Substitutions in an antibody Fv modelled against a peptidoglycan binding-like domain

The target was a peptidoglycan binding-like domain-containing protein from Rhizobiaceae.

Target sequence: MDSSTYRERAGVLDGPDTRTAYLQRLLTRGRYAIGPIDGIVGKKTRAGIRAFQLASSLDQTGEFDAPTVARLRSIFEAKAAA

Starting Fv, with heavy (H:) and light (L:) chains each numbered sequentially: VH: EVQLQQSGPELVKPGASVKISCKASGYTFTEYDINWMKQSPEKSLEWIGEIWPDDGDITDNQKFKAKATLTVDKSSSTAYMQLKSLTSEDSAVYYCARNAGDYWGQGTSVTVSS VL: DIVLTQSPASLAVSLGQRATISCRASESLSPGQLYTSQWYQQKPGQPPKVLIYALSYRESGVPARFSGSGSGTDFSLNIHPVEEDDIAMYFCQQLTLKSVTFGGGTKLEIK

Structure prediction before any mutation:
């Protein structure tokens, strides 16, 4: 999902980052224990990011960096499209 | 506060069916999946299956495919599990849980007796 | 399917000593799959609660005397020092996209 798509879906927000919440939802569909889907990368979400990165042979940055986002979308968005 | 409130204990005869409810509160029901587990008195926990409330998507343990049917009612934030053709082997405590187990319901005891 | 063999089934430990509970997967785990490992504590009459997620991270509110570790097919929960409040059942768990698997459980008692 590109940045323009995230902004279009953001609407009027006084809360969590919609991009981060979307990515947290993808991780949750992958059965990673990431805590609440609140748009905040806390300790539990960061742990889940690292676990996914390791499973995907990516650098374990603990961040939703570009390679990580691309891999999450390729695996879990394709599953949703089926 | 996240809560999963399950329906009360069931005492039933062999061959009957039961439907266990799991009412969620304190979070957005459609954003998290619901998993169901069986715990026999002297056995470990067994996973029955999961259901995503937003679209009804189910992934289940093949062992329980013929035994358990999972559904949700989005309007009441409630997940359901129906167990059919009950035998004494189905006597257990059944749990619903958010995701893989970050919050659990209190459990529903099902006792199948002749 | 992955089978988790948890040992011991029962463990009695003196207060202040170390308790170690082991879990072994029936198949070699990929490196990332090991990090979906979790540990649960269950006291009588209560549902399980998460102690350790992602192999080695403590859930919020869990004392530092609980720790998790592992490599290959094996992962373990360590409790040191053991306290009276730790009397409970303990379960390991492993996750895949298609399944959720639990170990057989370990009953921890104080001798």
């Amino acid at each position: 999902m590109d940045s323009s798509t995230y902004r279009e879906r953001a609407g009027v927000l006084d809360g969590p980052d919609t991009r981060t919440a979307y990515l947290q939802r993808l991780l949750t569909r992958g059965r990673y224990a990431i805590g609440p889907i609140d748009g905040i990368v806390g300790k539990k979400t960061r742990a889940g990011i690292r676990a996914f990165q390791l499973a995907s042979s990516l650098d374990q940055t603990g961040e939703f960096d570009a390679p990580t986002v691309a891999r999450l979308r390729s695996i879990f968005e394709a599953k949703a499209a089926a | 506060e996240v809560q999963l409130q399950q329906s009360g204990p069931e005492l039933v005869k062999p061959g009957a069916s039961v439907k266990i409810s799991c009412k969620a509160s304190g979070y957005t029901f459609t954003e998290y999946d619901i998993n169901w587990m069986k715990q026999s008195p002297e056995k470990s926990l067994e996973w029955i299956g999961e259901i995503w409330p937003d679209d009804g998507d189910i992934t289940d343990n093949q062992k329980f495919k013929a035994k358990a049917t999972l559904t949700v009612d989005k309007s009441s934030s409630t997940a359901y599990m129906q167990l059919k053709s009950l035998t004494s082997e189905d006597s257990a405590v059944y749990y619903c849980a958010r995701n893989a187990g970050d919050y659990w319901g209190q459990g529903t005891s099902v006792t199948v007796s002749s | 399917d992955i089978v988790l063999t948890q040992s011991p089934a029962s463990l009695a430990v003196s207060l202040g000593q170390r308790a170690t509970i082991s879990c072994r997967a029936s198949e070699s785990l990929s490196p990332g799959q090991l990090y979906t490992s979790q540990w649960y504590q269950q006291k009588p009459g209560q549902p399980p609660k998460v102690l350790i997620y992602a192999l080695s991270y403590r859930e919020s509110g869990v004392p530092a005397r609980f720790s998790g570790s592992g490599s290959g097919t094996d992962f373990s929960l360590n409790i040191h020092p053991v306290e009276e409040d730790d009397i409970a059942m303990y379960f390991c768990q492993q996750l895949t996209l298609k399944s959720v698997t639990f170990g057989g459980g370990t009953k921890l008692e104080i001798k």

Every structure and outcome described here, and so every statement about binding, comes from computational prediction rather than measurement.

The first trial, L:p.Tyr57Asp in CDR-L2, underperformed the starting design in silico. The tyrosine had rested against Ala47 in a helix of the target. With aspartate, the complex could not be modelled reliably, so any explanation is tentative, but a short, charged side chain is a poor substitute for a ring covering a methyl group.

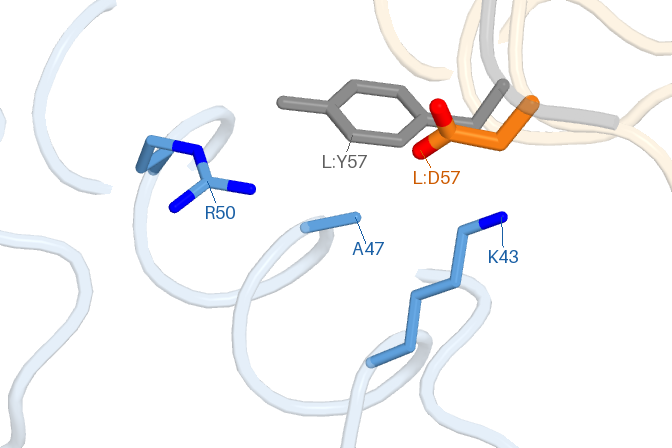
L:p.Tyr57Asp near target Lys43, Ala47 and Arg50, with the old side chain in gray, the new one in orange and the target in blue. Throughout, dashed lines are the polar contacts of just the one model drawn; a bond that most other predictions lack is treated as absent in the text.

With H:p.Glu31Trp in CDR-H1, the design outperformed the start in silico by a wide margin and became the parent, the design on which further substitutions were made. Glutamate had formed a salt bridge with target Arg25, whereas tryptophan lay against both Arg25 and Ile37. Arginine offers a hydrocarbon stem and a flat guanidinium group as well as a charge, and covering it together with an isoleucine was probably worth more than the ion pair.

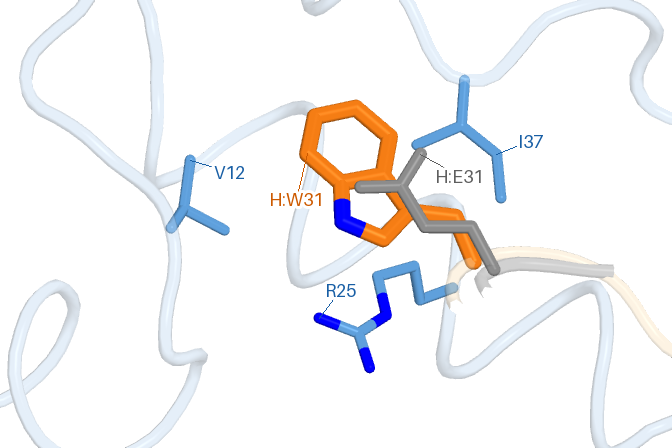
H:p.Glu31Trp with target Val12, Arg25 and Ile37.

The CDR-L3 substitution L:p.Lys98Trp underperformed the parent in silico. Lysine and tryptophan alike only grazed target Arg31. The larger ring gained no useful contact, and the contacts leave the decline unexplained.

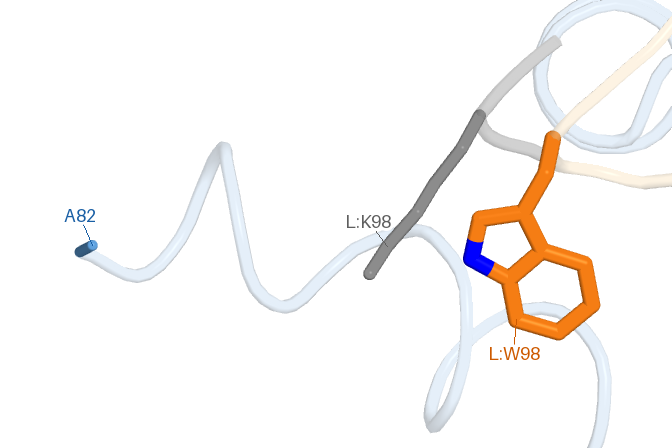
L:p.Lys98Trp with target Ala82.

Next came H:p.Tyr32Phe in CDR-H1, which underperformed severely in silico. The tyrosine had pressed against target Ile37 and hydrogen-bonded to its backbone. Phenylalanine keeps the ring but lacks the hydroxyl, and it yielded no dependable model of the complex. The hydroxyl may therefore have anchored CDR-H1 to this target loop.

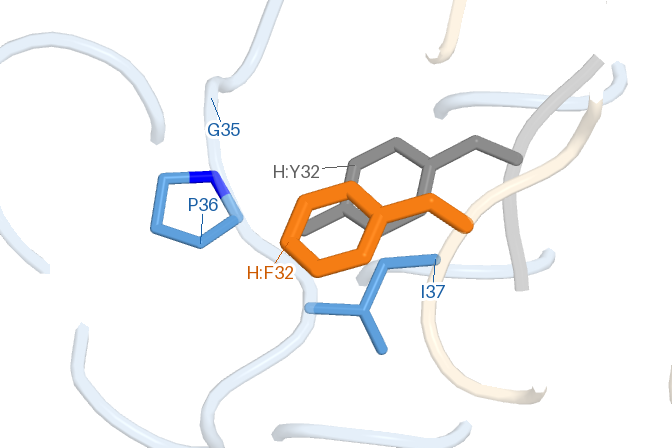
H:p.Tyr32Phe with target Gly35, Pro36 and Ile37.

When H:p.Trp31Asp was tried, the design underperformed in silico. Aspartate restored the salt bridge to target Arg25 but gave up the tryptophan's contact with Ile37. Both acids at this position had now paired with the arginine and both had trailed tryptophan, which suggests that surface coverage mattered more here than complementary charge.

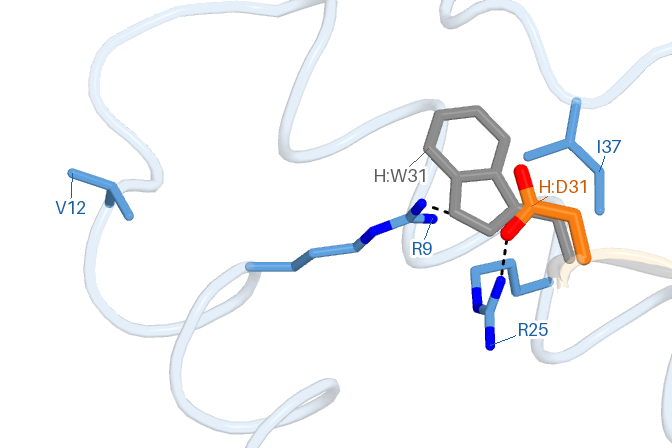
H:p.Trp31Asp with target Arg9, Val12, Arg25 and Ile37.

In CDR-L3, L:p.Ser99Gly underperformed the parent in silico. Neither residue had more than a marginal contact with target Arg31, but nearby L:Leu97 lost its contact with target Phe76. Glycine widens the range of backbone conformations, so the serine may have helped hold the loop in shape.

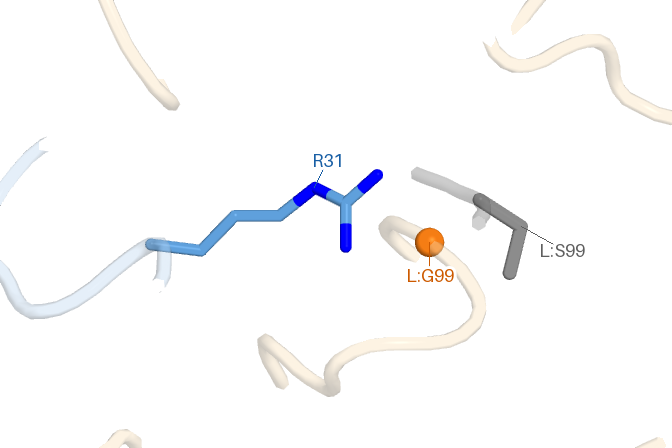
L:p.Ser99Gly with target Arg31.

The trial of L:p.Ser30Asp in CDR-L1 ended level with the parent in silico, and the substitution was not kept. Both side chains merely brushed target Ala55, which offers a carboxylate no charged partner.

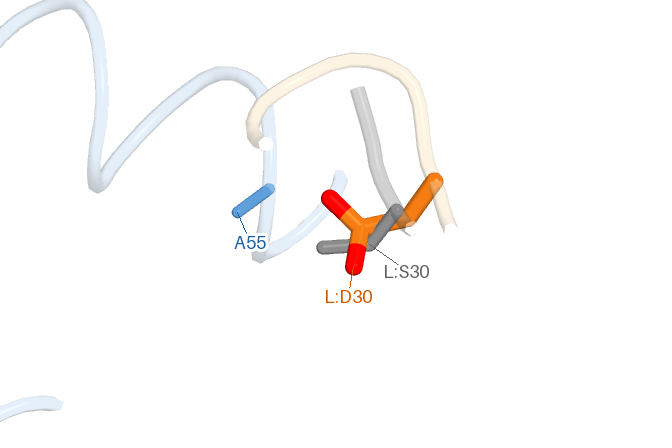
L:p.Ser30Asp with target Ala55.

A design combining H:p.Glu50Trp in CDR-H2 with H:p.Asn99His and H:p.Ala100Ser in CDR-H3 outperformed the parent in silico and replaced it. H:Trp50 lay against target Arg31, where glutamate had made a salt bridge. The asparagine had scarcely reached target Thr28, but H:His99 fitted against Thr28 and Arg31 and hydrogen-bonded to both Arg31 and the backbone of target Tyr32. H:Ser100 met target Ala33, where alanine had made no stable contact.

The closer fit around this target loop apparently outweighed the losses elsewhere: the salt bridge from H:Asp54 to Arg25, and the contacts of L:Tyr57 with Lys43 and L:Leu95 with Arg31. No single substitution can be given the credit.

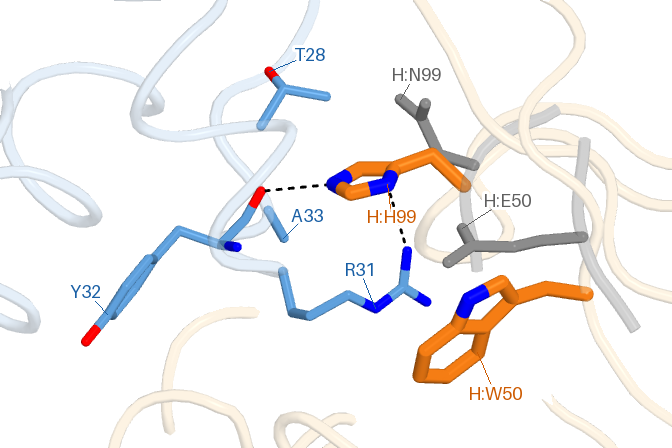
H:p.Asn99His and H:p.Glu50Trp with target Thr28, Arg31, Tyr32 and Ala33.

Together, L:p.Gly32Leu and L:p.Tyr35Phe in CDR-L1 matched the parent in silico and were set aside. The glycine had skimmed target Ala51, Leu54 and Ala55, whereas leucine settled against target Tyr32. The ring at L:35 kept Ala51 but exchanged Leu54 for target Tyr32, Ala33, Ala47 and Gly48. Meanwhile, L:Thr36 lost target Tyr32 and L:Leu97 lost Gly30. The gains and losses seem to have cancelled.

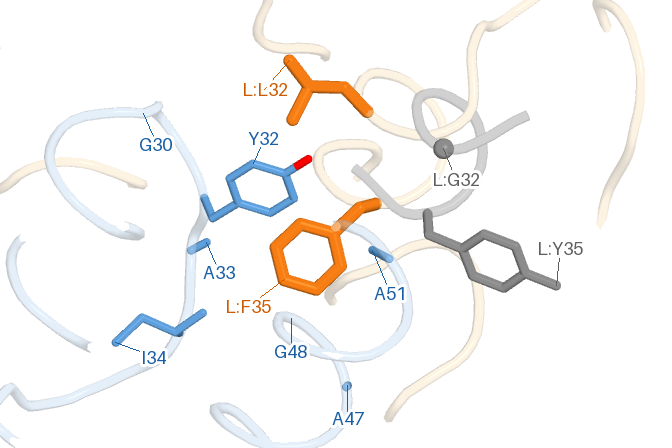
L:p.Tyr35Phe and L:p.Gly32Leu with target Tyr32, Ala33, Ala47, Gly48 and Ala51.

The combination of H:p.Trp50Ala, H:p.His99Tyr and the framework substitution L:p.Tyr53Asp underperformed in silico by a large margin. Alanine left target Arg31 almost untouched. H:Tyr99 kept Thr28, reached Ala33 and hydrogen-bonded to the backbone of target Tyr32 and Ile34, but it too let go of Arg31. L:Asp53 retained the contact with target Lys44 and added a salt bridge. Elsewhere, L:Tyr35 left Ala51 and Leu54, L:Thr36 shifted from target Tyr32 to Ala33, and L:Tyr57 regained Lys43. Uncovering Arg31 and the nonpolar helix face plausibly cost more than the new bonds returned, although the causes cannot be separated.

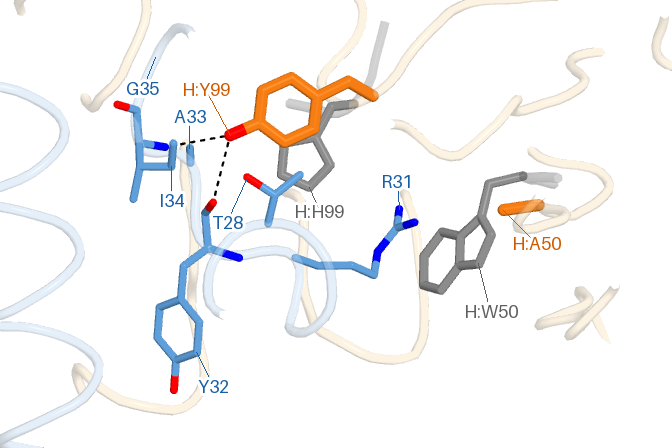
H:p.His99Tyr and H:p.Trp50Ala with target Thr28, Arg31, Tyr32, Ala33 and Ile34.

Introducing H:p.Asn35Asp, H:p.Asp57Glu and H:p.Ser100Asp, one in each heavy-chain CDR, made no appreciable difference in silico, and the parent was retained. H:Asp35 turned a glancing contact with target Arg31 into a salt bridge, while H:Glu57 lost the aspartate's bridge to Arg29. H:Asp100 met Ala33 as serine had. H:Asp102 gained a bridge to Lys44, but H:His99 lost its hydrogen bond to Arg31. The polar interactions appear to have been redistributed without net benefit.

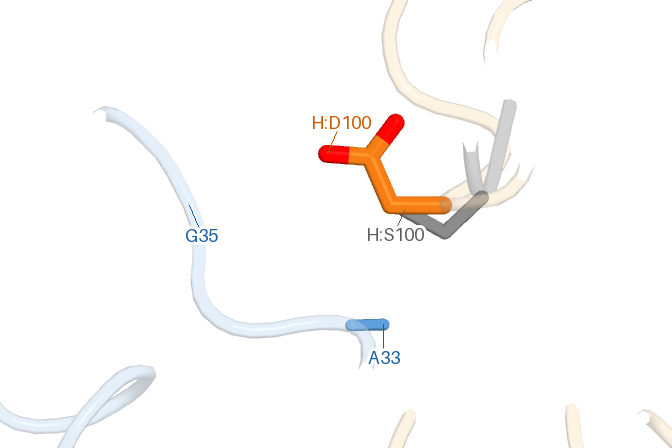
H:p.Ser100Asp with target Ala33 and Gly35.

A variant carrying H:p.Asp102Ser in CDR-H3 and L:p.Pro31Val and L:p.Tyr35Phe in CDR-L1 greatly underperformed in silico. The contacts do not account for this. Serine hydrogen-bonded to target Lys44, which aspartate had hardly reached, valine kept the proline's contact with Leu54, and phenylalanine stayed on Ala51 and Leu54. H:Tyr32 even gained Thr28. Losing the rigidity of proline or a negative charge near Lys44 might have mattered, but neither was tested alone.

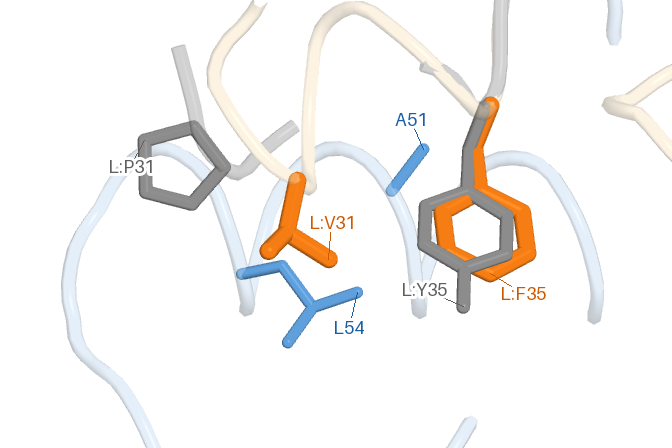
L:p.Tyr35Phe and L:p.Pro31Val with target Ala51 and Leu54.

Paired with L:p.Tyr53Arg, L:p.Gly32Leu underperformed the parent in silico. This time the leucine rested on target Ala55, while the arginine placed a positive charge beside target Lys44, where tyrosine had fitted closely. L:Tyr35 moved from Leu54 toward target Tyr32 and Ala47, and H:Tyr32 gained Thr28. As in the earlier L:Leu32 variant, L:Thr36 and L:Leu97 lost target Tyr32 and Gly30, respectively. Since that variant had held level, charge repulsion is a reasonable suspect here, though an unproven one.

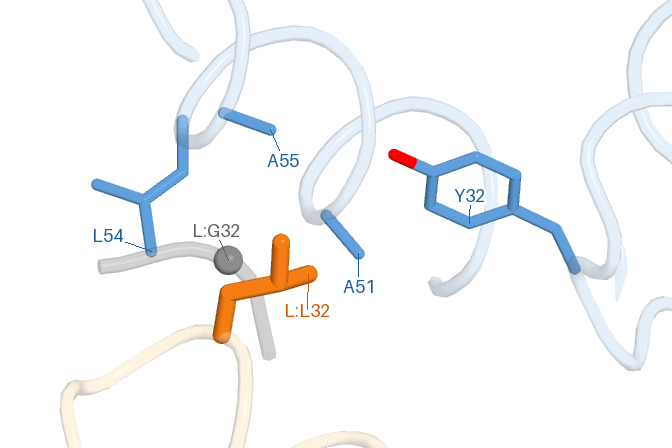
L:p.Gly32Leu with target Tyr32, Ala51, Leu54 and Ala55.

With H:p.Asp57Arg in CDR-H2 and L:p.Leu95Asp in CDR-L3, the design outperformed the parent in silico, and both substitutions were carried forward. The leucine had been only loosely in touch with target Arg31, whereas aspartate sat against it and formed a salt bridge. H:Arg57 made no persistent target contact, giving up the bridge to Arg29. L:Leu97 regained Phe76, and H:His99 lost its hydrogen bond to Arg31. The new ion pair is the more evident explanation, but it was not isolated.

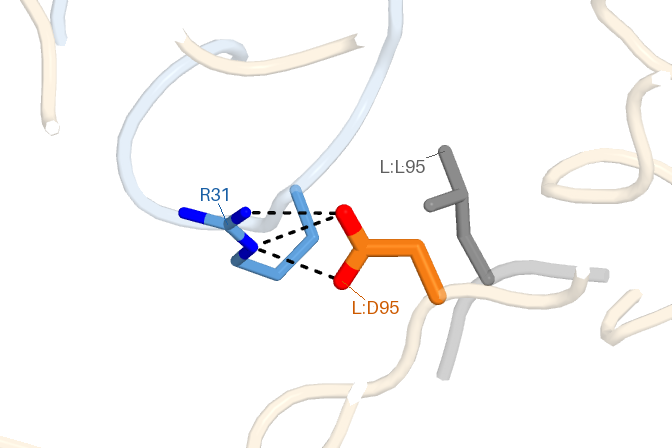
L:p.Leu95Asp with target Arg31.

On this new parent, H:p.His99Ser underperformed in silico. Serine only skirted target Thr28 and Arg31 and lacked the histidine's hydrogen bond to the backbone of target Tyr32. H:Tyr32 gained Thr28, H:Asn35 hydrogen-bonded to Arg31, and L:Leu97 traded Phe76 for Arg31. These adjustments apparently could not replace a ring that both filled the site and bonded to it.

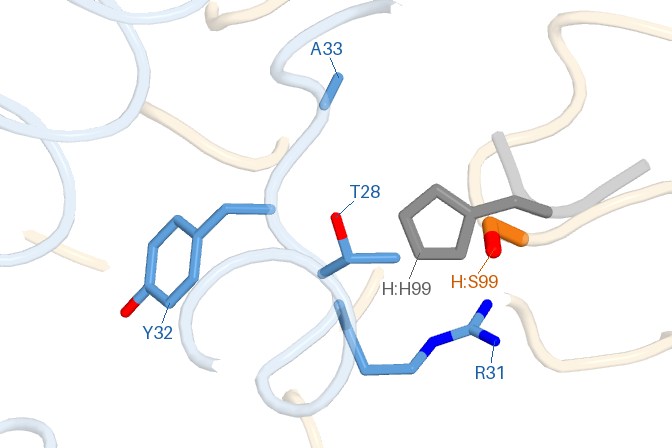
H:p.His99Ser with target Thr28, Arg31, Tyr32 and Ala33.

The best design overall carried H:p.Glu31Trp, H:p.Glu50Trp, H:p.Asp57Arg, H:p.Asn99His, H:p.Ala100Ser and L:p.Leu95Asp. It far outperformed the starting Fv in silico, and its interface was predicted with confidence.

Final Fv: VH: EVQLQQSGPELVKPGASVKISCKASGYTFTWYDINWMKQSPEKSLEWIGWIWPDDGRITDNQKFKAKATLTVDKSSSTAYMQLKSLTSEDSAVYYCARHSGDYWGQGTSVTVSS VL: DIVLTQSPASLAVSLGQRATISCRASESLSPGQLYTSQWYQQKPGQPPKVLIYALSYRESGVPARFSGSGSGTDFSLNIHPVEEDDIAMYFCQQDTLKSVTFGGGTKLEIK

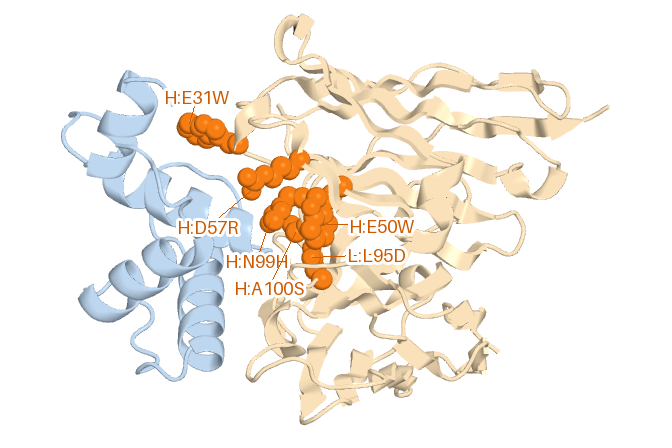
The final complex, with the target in pale blue, the binder in pale orange and side chains that differ from the start as orange spheres.

For this target, the predictions favored aromatic cover of the arginine-rich surface, supported by well-placed acids. Single substitutions gave the clearest evidence, supporting tryptophan at H:31 across target Arg25 and Ile37, tyrosine at H:32 for the Ile37 backbone, histidine at H:99 against Thr28, Arg31 and the target Tyr32 backbone, and tyrosine at L:57 over Ala47. In the best model, Arg31 was also covered by H:Trp50 and paired with H:Asp33 and L:Asp95. H:Trp52 lay over Thr28 and Arg29, with H:Asp54 and H:Asp55 balancing the latter's charge. L:Tyr53 and L:Glu59 gave Lys44 a similar ring and acid, while L:Tyr35 on Ala51 and Leu54 and L:Leu97 on Gly30 and Phe76 supplied nonpolar contact.

The predictions disfavored acids at H:31 or L:57, removal of the H:Tyr32 hydroxyl, a small residue at H:99, tryptophan at L:98 and glycine at L:99. Less certainly, they argued against uncovering Arg31 or placing a positive charge beside Lys44. An added salt bridge did not by itself ensure better predicted binding, particularly when close packing was given up to make it.